# Designing a minibinder for a bacterial DUF4242 protein

The site on this bacterial DUF4242 domain-containing protein poses a mixed chemical problem. Glutamates on a helix lie beside nonpolar side chains from that helix and neighboring strands, so a binder must cover a greasy patch while accommodating negative charge. All structures and binding effects described here are computed, and none is measured.

Target sequence: MTEARRYEVYLPLKYNDGRNIEPEKFEQTTEELLGKFTGLTMMQRRAETALHGLWKHAGQLYKDEIILYIVYNYETDDANLFFTEYKEILKERFAQIEIFIIAIPIEVF

Starting design, a 65-residue minibinder: SMSEEQKVRVLEAMEEIMLERKGGDEDELREELIEYLESVDGVDEDEEFMFVIFIMARYRLLLRQ

Backbone model:
């Protein structure tokens, strides 16, 4: 049994004014995550009700659809530091007041 | 939408396209990948978007030697 964390990064598909975000920004983000971590899953989803609550608390506009990145990592202190800094990069890249990144402790058997 | 078996074959084909164009123009690669996906029955718009993003990201990594 090995301890790790699952990181989930929630990105909108549209800017706050409704324009589609350029695919190149997702390509850059995917490139960076693939280069940093060995296990990356990405998927397009409708935003869940729980995510709406997080956006409301942060004062951010609600988004209907998102790209979800999932990263698993065993070096949790390094990954926490990385995502703390990366959140600010993503806020600027995607023109958002807040970018939600969550960490979920897991055990790998 | 694509079955899991179909996804594997499509991604393998896209990787071959990417490798053939190594060192070439990114916009030309993106256009060829889109053309390929539009020729495949059962690929929906969301799948096309995600597959192109993934392969273009891998291409950028490949170039960063």
């Amino acid at each position: 049994m090995t301890e790790a964390r699952r990181y989930e990064v929630y990105l909108p598909l549209k800017y706050n004014d409704g324009r589609n975000i350029e695919p190149e920004k997702f390509e850059q983000t995917t490139e960076e995550l693939l280069g940093k971590f060995t296990g990356l899953t990405m998927m397009q989803r409708r935003a869940e009700t729980a995510l709406h609550g997080l956006w409301k608390h942060a004062g951010q506009l609600y988004k209907d659809e998102i790209i979800l990145y999932i990263v698993y990592n065993y070096e949790t202190d390094d990954a926490n530091l990385f995502f703390t800094e990366y959140k600010e990069i993503l806020k600027e890249r995607f023109a958002q007041i807040e970018i939600f990144i969550i960490a979920i402790p897991i055990e790998v058997f | 939408s694509m079955s899991e078996e179909q996804k594997v074959r499509v991604l393998e084909a896209m990787e071959e396209i990417m490798l053939e164009r190594k060192g070439g123009d990114e916009d030309e690669l993106r256009e060829e990948l889109i053309e390929y996906l539009e020729s495949v029955d059962g690929v929906d718009e969301d799948e096309e978007f995600m597959f192109v993003i993934f392969i273009m990201a891998r291409y950028r990594l490949l170039l960063r030697q």

The binder meets the target mainly through helix 3. Its F49, M50, I53, F54, A57 and L61 cover a patch that includes target L13, F26, T30, L34, M42 and I67. Binder R60 and R64, with R30 from helix 2, form salt bridges to target glutamates. Edits always refer to the binder, and each variant is compared with the current lead, initially the starting design.

## 1. F54I and A57F

With F54I and A57F in helix 3, the variant scores far below the starting design. F54 lies against target L34 and M42, and A57 against T30 and E31. A phenyl ring may not fit where a methyl group sits, and isoleucine reshapes the neighboring contact. No reliable pose emerges to distinguish these effects.

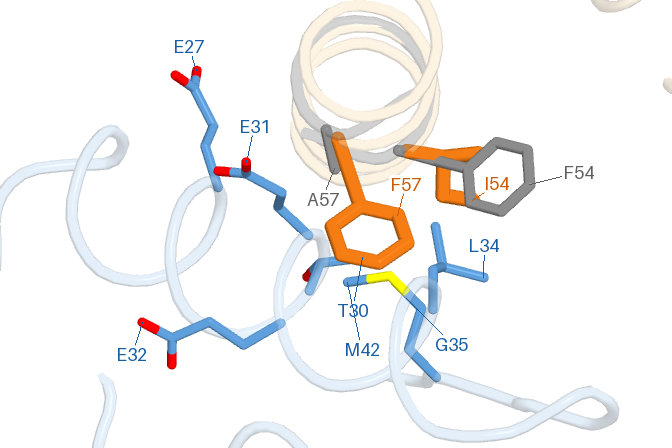
A57F and F54I laid onto the earlier pose near target T30, E31, L34 and M42, with old side chains gray, new ones orange and target residues blue. These views use one predicted model apiece and draw its polar contacts as dashes; only those that persist from model to model count as bonds in the text.

## 2. M56V and R64Y

M56V and R64Y, both in helix 3, greatly reduce predicted binding. In the lead, M56 rests on target E27 and R64 pairs with E31. Valine has less reach and tyrosine has no positive charge, so both contacts plausibly suffer, although the variant's placement is uncertain.

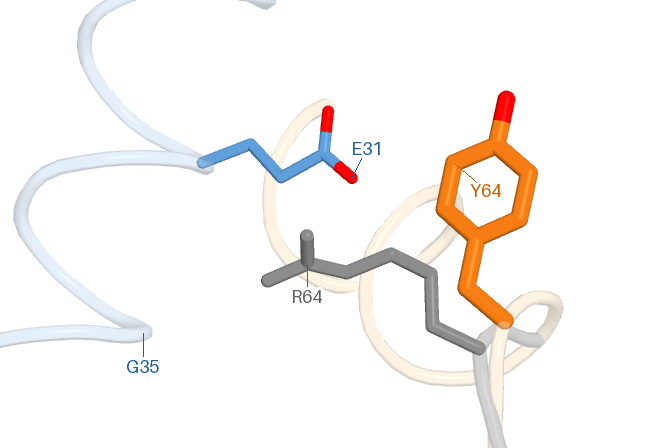
R64Y beside target E31 and G35.

## 3. D46E and R64K

The variant carrying D46E and R64K, at opposite ends of helix 3, is predicted to bind more tightly. E46 still touches target Q44 but lacks the hydrogen bond that D46 makes. K64 preserves both the packing and the salt bridge with target E31. Each edit conserves charge, and the contacts do not explain the gain. This variant becomes the current lead.

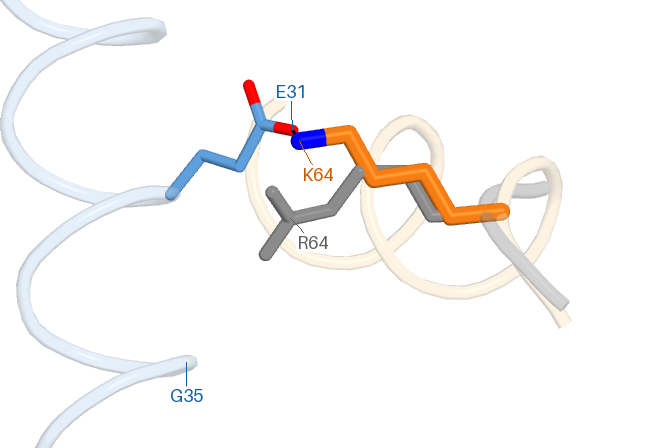
R64K next to target E31 and G35.

## 4. Q6E, M50E, I53P and F54A

Q6E in helix 1 joins M50E, I53P and F54A in helix 3, and the modelled interaction gets much weaker. Q6 has no stable contact, but the other three residues all touch target M42. The edits put charge on that nonpolar surface, insert a helix-breaking proline and remove a ring. Any of these could explain the lack of a credible pose.

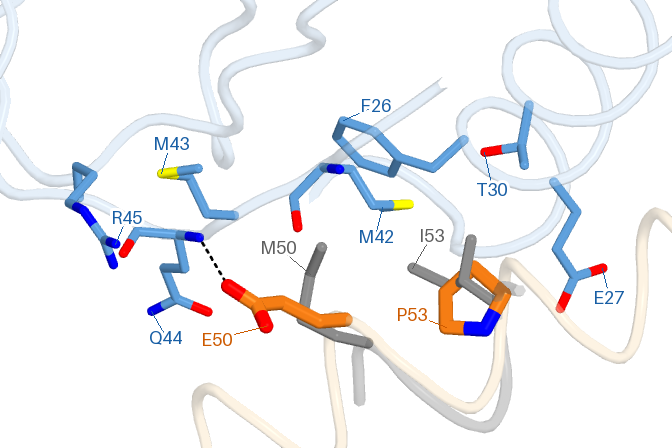
M50E and I53P near target F26, E27, M42 and Q44.

## 5. F49Y, M50F, M56K and L61R

The calculation strongly disfavors the helix 3 combination F49Y, M50F, M56K and L61R, and cannot place it reliably. In the lead, F49 meets target L13 and P23, M50 meets M42, M43 and I67, and L61 meets E31, L34 and G35. Lysine at 56 might suit nearby target E27, but added bulk or polarity at the other positions may outweigh that.

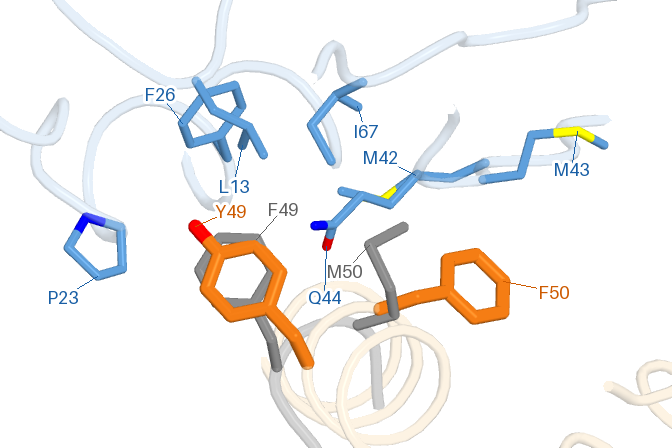
M50F and F49Y among target L13, P23, M42 and I67.

## 6. R58E and R60L

Predicted binding falls sharply with R58E and R60L in helix 3, leaving the pose unresolved. R58 only grazes target L34, whereas R60 forms a salt bridge with E27 and leans on E31. Removing two positive charges and adding a negative one probably makes a poor match for this acidic helix.

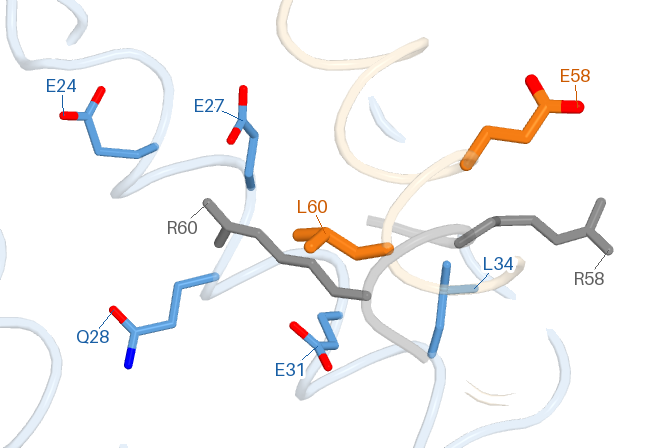
R60L and R58E near target E27, E31 and L34.

## 7. F49Y and L61S

F49Y with L61S, both in helix 3, scores below the current lead. Y49 keeps target P23 but loses L13. S61 only brushes E31 and gives up the leucine's contacts with L34 and G35. Thinner nonpolar coverage at both ends of the patch is a likely cause, though the two edits cannot be separated.

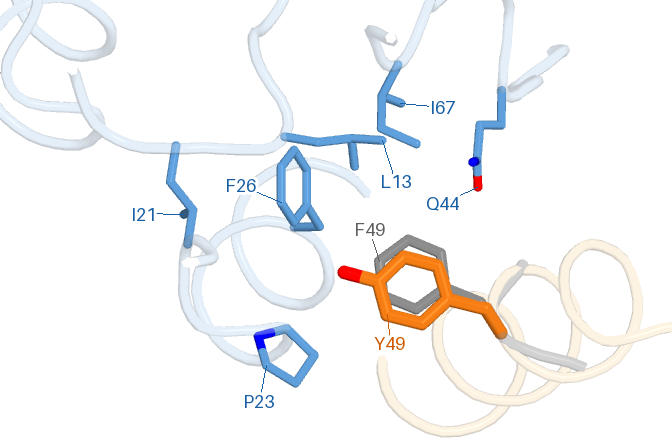
F49Y near target L13, P23 and F26.

## 8. A57S and L61F

A57S and L61F, a turn apart in helix 3, are predicted to make binding much weaker. The lead's A57 nestles against target E27, T30 and E31, with L61 beside L34. A hydroxyl may be awkward in the first space and a rigid ring in the second, but no dependable pose confirms either idea.

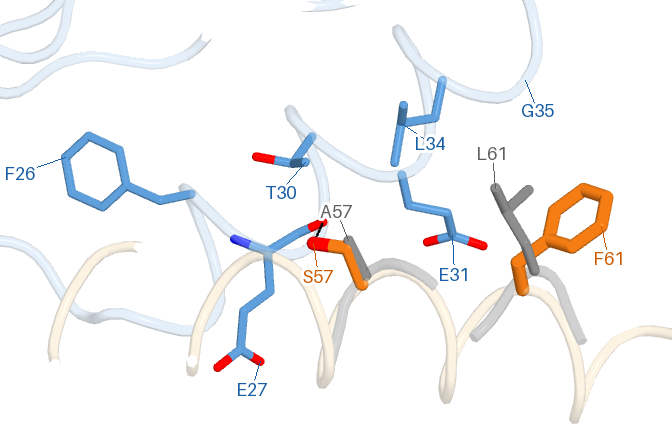
A57S and L61F along target T30, E31, L34 and G35.

## 9. R30E and L61F

Pairing R30E in helix 2 with L61F also scores far below the lead, without a settled pose. Binder R30 forms a salt bridge with target E27, so glutamate would turn attraction into repulsion. L61F could again crowd target L34 and G35, but it is never tested alone.

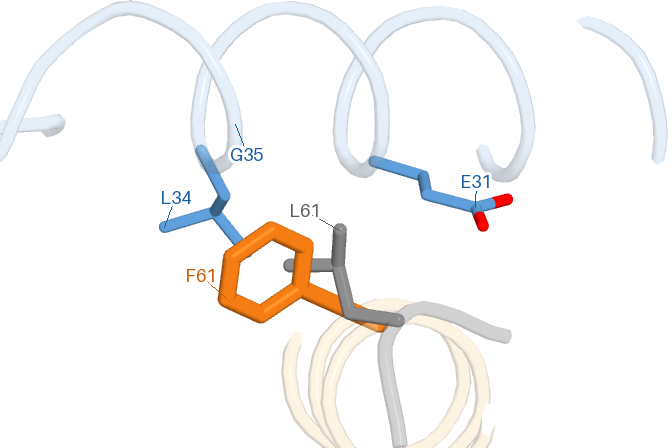
L61F facing target E31, L34 and G35.

## 10. F49N and I53Y

The modelled interaction weakens greatly with F49N and I53Y in helix 3. Asparagine removes the ring that covers target L13 and P23. Tyrosine may be too large for the space I53 fills among target F26, E27 and M42. These inferences rest on the lead, since the variant has no trustworthy pose.

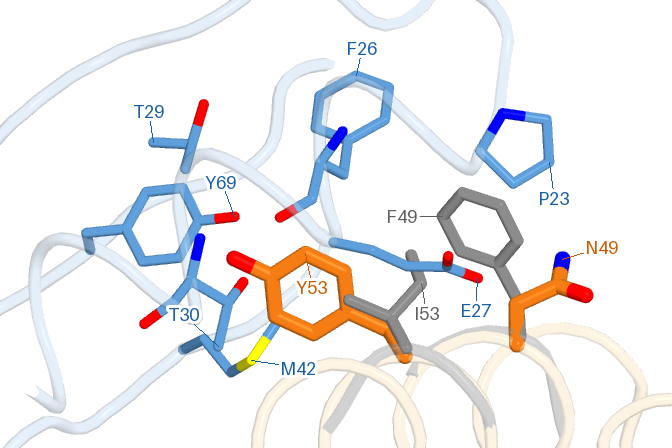
I53Y and F49N laid onto the earlier pose near target P23, F26, E27 and M42.

## 11. I53H and F54W

I53H and F54W, adjacent in helix 3, are heavily disfavored by the calculation. Both original residues touch target M42, with I53 also on F26 and F54 on L34. An imidazole beside a bulky indole may keep the helix from seating, consistent with the uncertain placement.

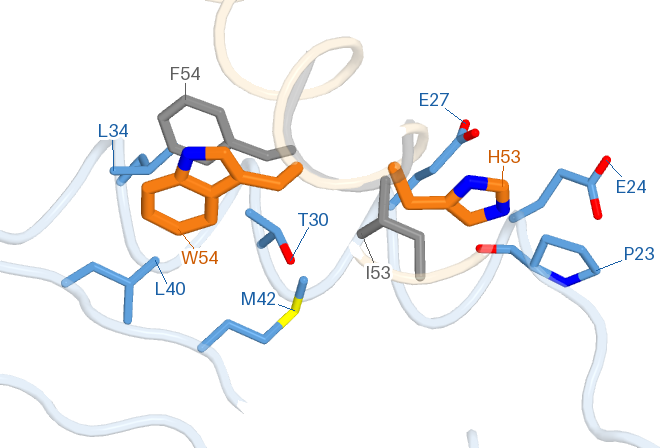
I53H and F54W near target E27, T30, L34 and M42.

## 12. R30I and I53V

With R30I in helix 2 and I53V in helix 3, predicted binding is greatly reduced and no clear pose remains. Isoleucine cannot keep the salt bridge to target E27. Valine trims just one carbon from the side chain facing target F26 and M42, so the lost charge is the more obvious suspect, though unproven.

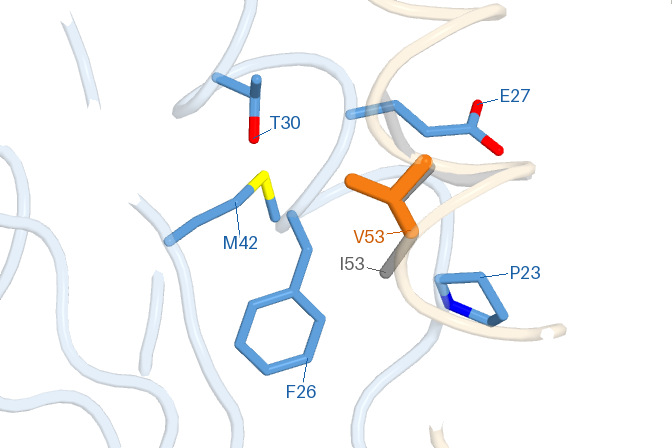
I53V laid onto the earlier pose near target F26, E27 and M42.

## 13. R30Y and R58F

R30Y in helix 2 and R58F in helix 3 yield a variant that scores far below the lead. Neutral rings replace the arginine paired with target E27 and the one skimming L34. The binding geometry is undetermined, but weaker attraction to the acidic surface is a reasonable explanation.

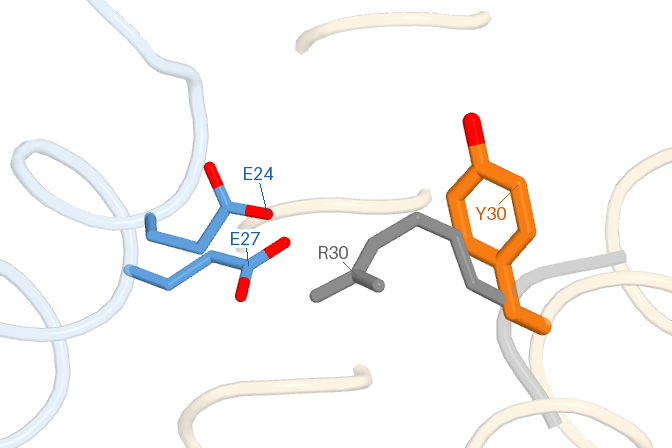
R30Y near target E24 and E27.

## 14. R30K, I53M, F54Y and L61K

Combining R30K in helix 2 with I53M, F54Y and L61K in helix 3 gives much weaker predicted binding. Lysine keeps the charge facing target E27 but offers fewer hydrogen-bond donors than arginine. The other edits alter the surface covering target F26, M42 and L34, and add charge beside L34. Without a convincing pose, no single cause stands out.

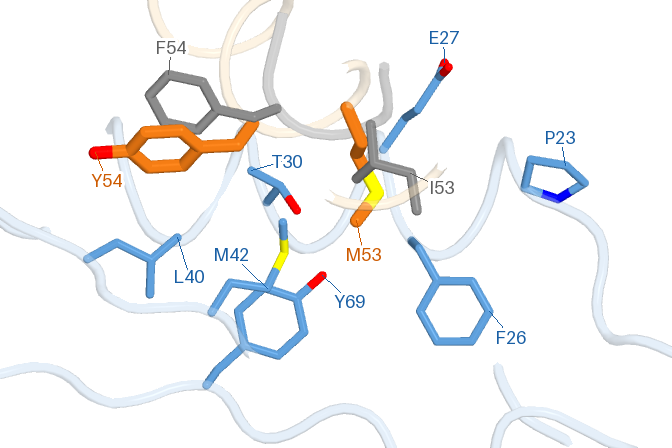
I53M and F54Y near target F26, T30 and M42.

## 15. F49K, F54Y, R60Y and K64R

The helix 3 edits F49K, F54Y, R60Y and K64R score far below the lead, and the binder adopts a different pose. K49 hydrogen-bonds to target N16 and the backbone of K14, while Y54 lies on target Y10, F100 and I102. Y60 and R64 make no lasting contact. The new interactions apparently fail to replace the original packing and the salt bridges to target E27 and E31.

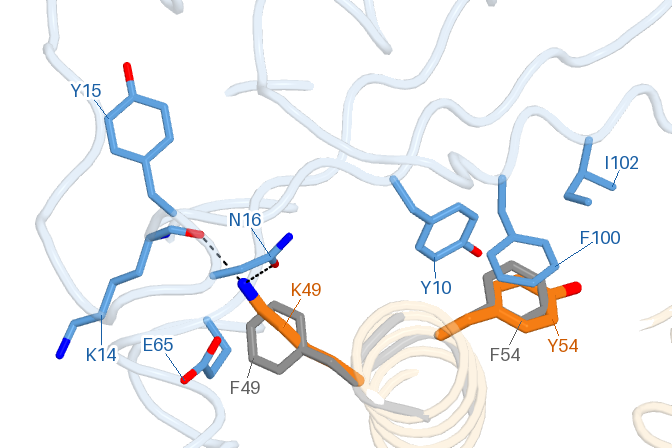
F49K and F54Y near target Y10, K14, N16, F100 and I102, with the old binder laid onto the new pose.

## 16. F51M and I53T

Predicted binding improves with F51M and I53T in helix 3. Position 51 has no steady contact before or after. T53 retains target F26, E27 and M42, suggesting that a compact, β-branched side chain fits here even with a hydroxyl. Nearby, binder F49 trades target P23 for I67, which M50 releases. Neither edit can take sole credit, and both carry forward in the new lead.

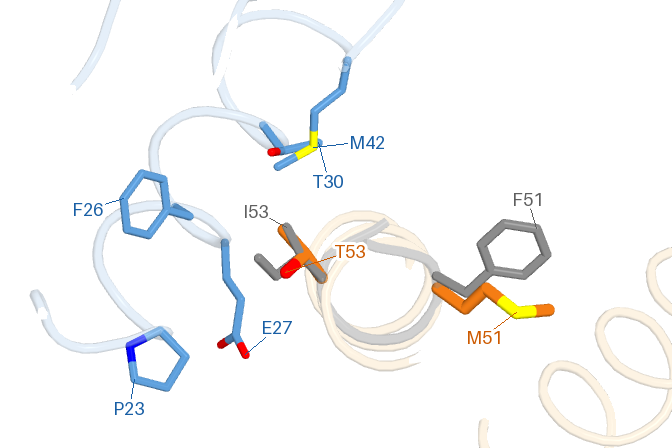
I53T and F51M, with target F26, E27 and M42.

## 17. R30K, E46V, F54Y and K64D

R30K in helix 2, with E46V, F54Y and K64D in helix 3, is predicted to bind far more weakly and cannot be positioned with confidence. In the current lead, R30 bridges target E24 and E27, E46 touches Q44, F54 touches L34 and K64 pairs with E31. Aspartate at 64 would repel that partner, making it the clearest liability, though the other edits may contribute.

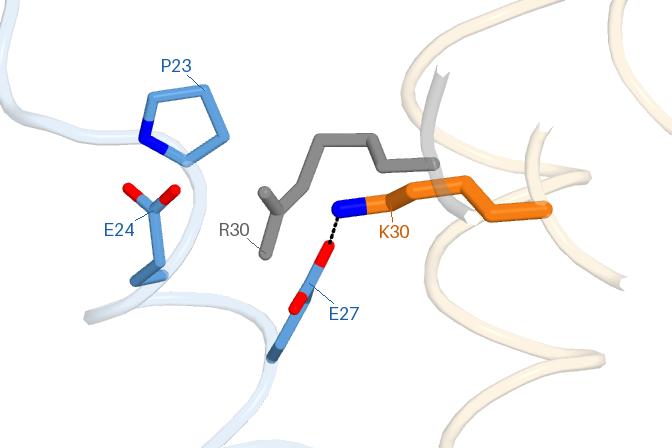
R30K near target P23, E24 and E27.

## 18. E47D and L61K

The modelled interaction gets weaker with E47D and L61K in helix 3. Position 47 stays out of steady contact. K61 loses the leucine's hold on target L34 and only skims E31, forming no salt bridge. An unfavorable approach of binder E26 to target E27 also disappears, but the lost nonpolar contact seems to matter more.

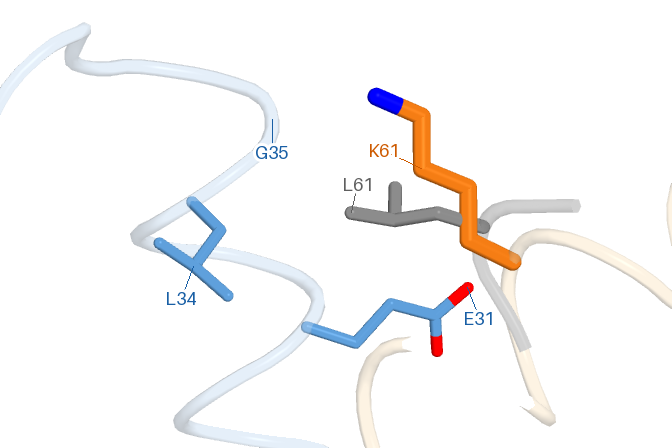
L61K beside target E31, L34 and G35.

## 19. E15K, D44T, M50N and F54Y

E15K in helix 1, D44T in a loop, and M50N and F54Y in helix 3 are together favored by the calculation, and become the lead. Binder positions 15 and 44 make no stable contact, although the edits reduce the binder's negative charge. N50 keeps target M42 but drops M43, and Y54 keeps L34.

Binder E46 gains a hydrogen bond to the backbone of target Q44 and a salt bridge with R45, which may account for the improvement. Tyrosine at 54 is evidently compatible with this pose, so its presence in variants 14, 15 and 17 need not explain their decline.

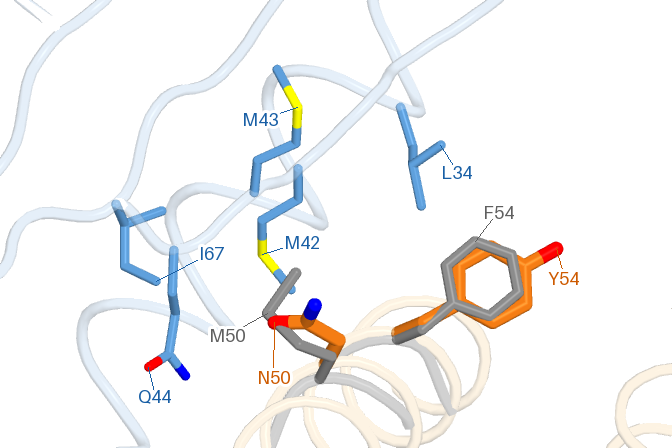
M50N and F54Y near target L34, M42, M43 and Q44.

## What the target wants from a binder

Variant 19 is the best design overall and scores far above the start, with a confidently predicted interface. It carries E15K, D44T, D46E, M50N, F51M, I53T, F54Y and R64K.

Final sequence: SMSEEQKVRVLEAMKEIMLERKGGDEDELREELIEYLESVDGVTEEEEFNMVTYIMARYRLLLKQ

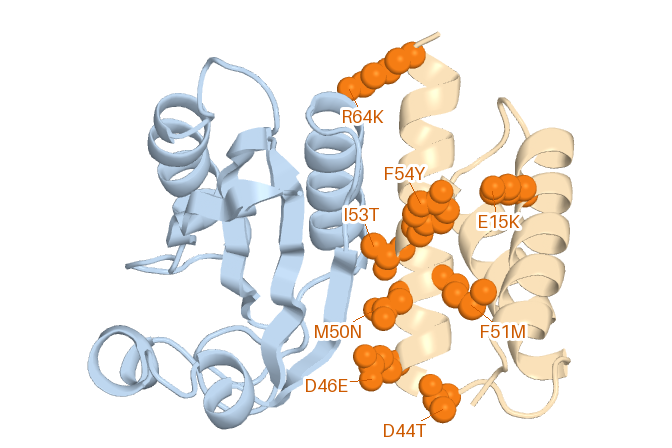
The final complex, with the target pale blue, the binder pale orange and side chains that differ from the start as orange spheres.

The predictions favor a helix laid across the nonpolar patch and flanked by positive charge. Binder F49 covers target L13, F26 and I67, and phenylalanine or tyrosine at 54 joins L61 on target L34. Compact residues suit the center, with threonine or isoleucine at 53 and alanine at 57, while M56 rests on target E27. Position 50 accepts methionine or asparagine against target M42.

Around this core, the calculation favors binder R30 facing target E24 and E27, and R60 and K64 facing E31. At the other end, binder E46 complements target Q44 and R45. Binder E26 and D27 remain close to target E27 and E24, respectively, and relieving that repulsion directly is untested.

The predictions argue against removing or reversing the positive charges, placing rings or proline at 53, enlarging 57, or replacing F49 or L61 with polar residues. Because every variant combines edits, these preferences are inferred from patterns rather than isolated effects.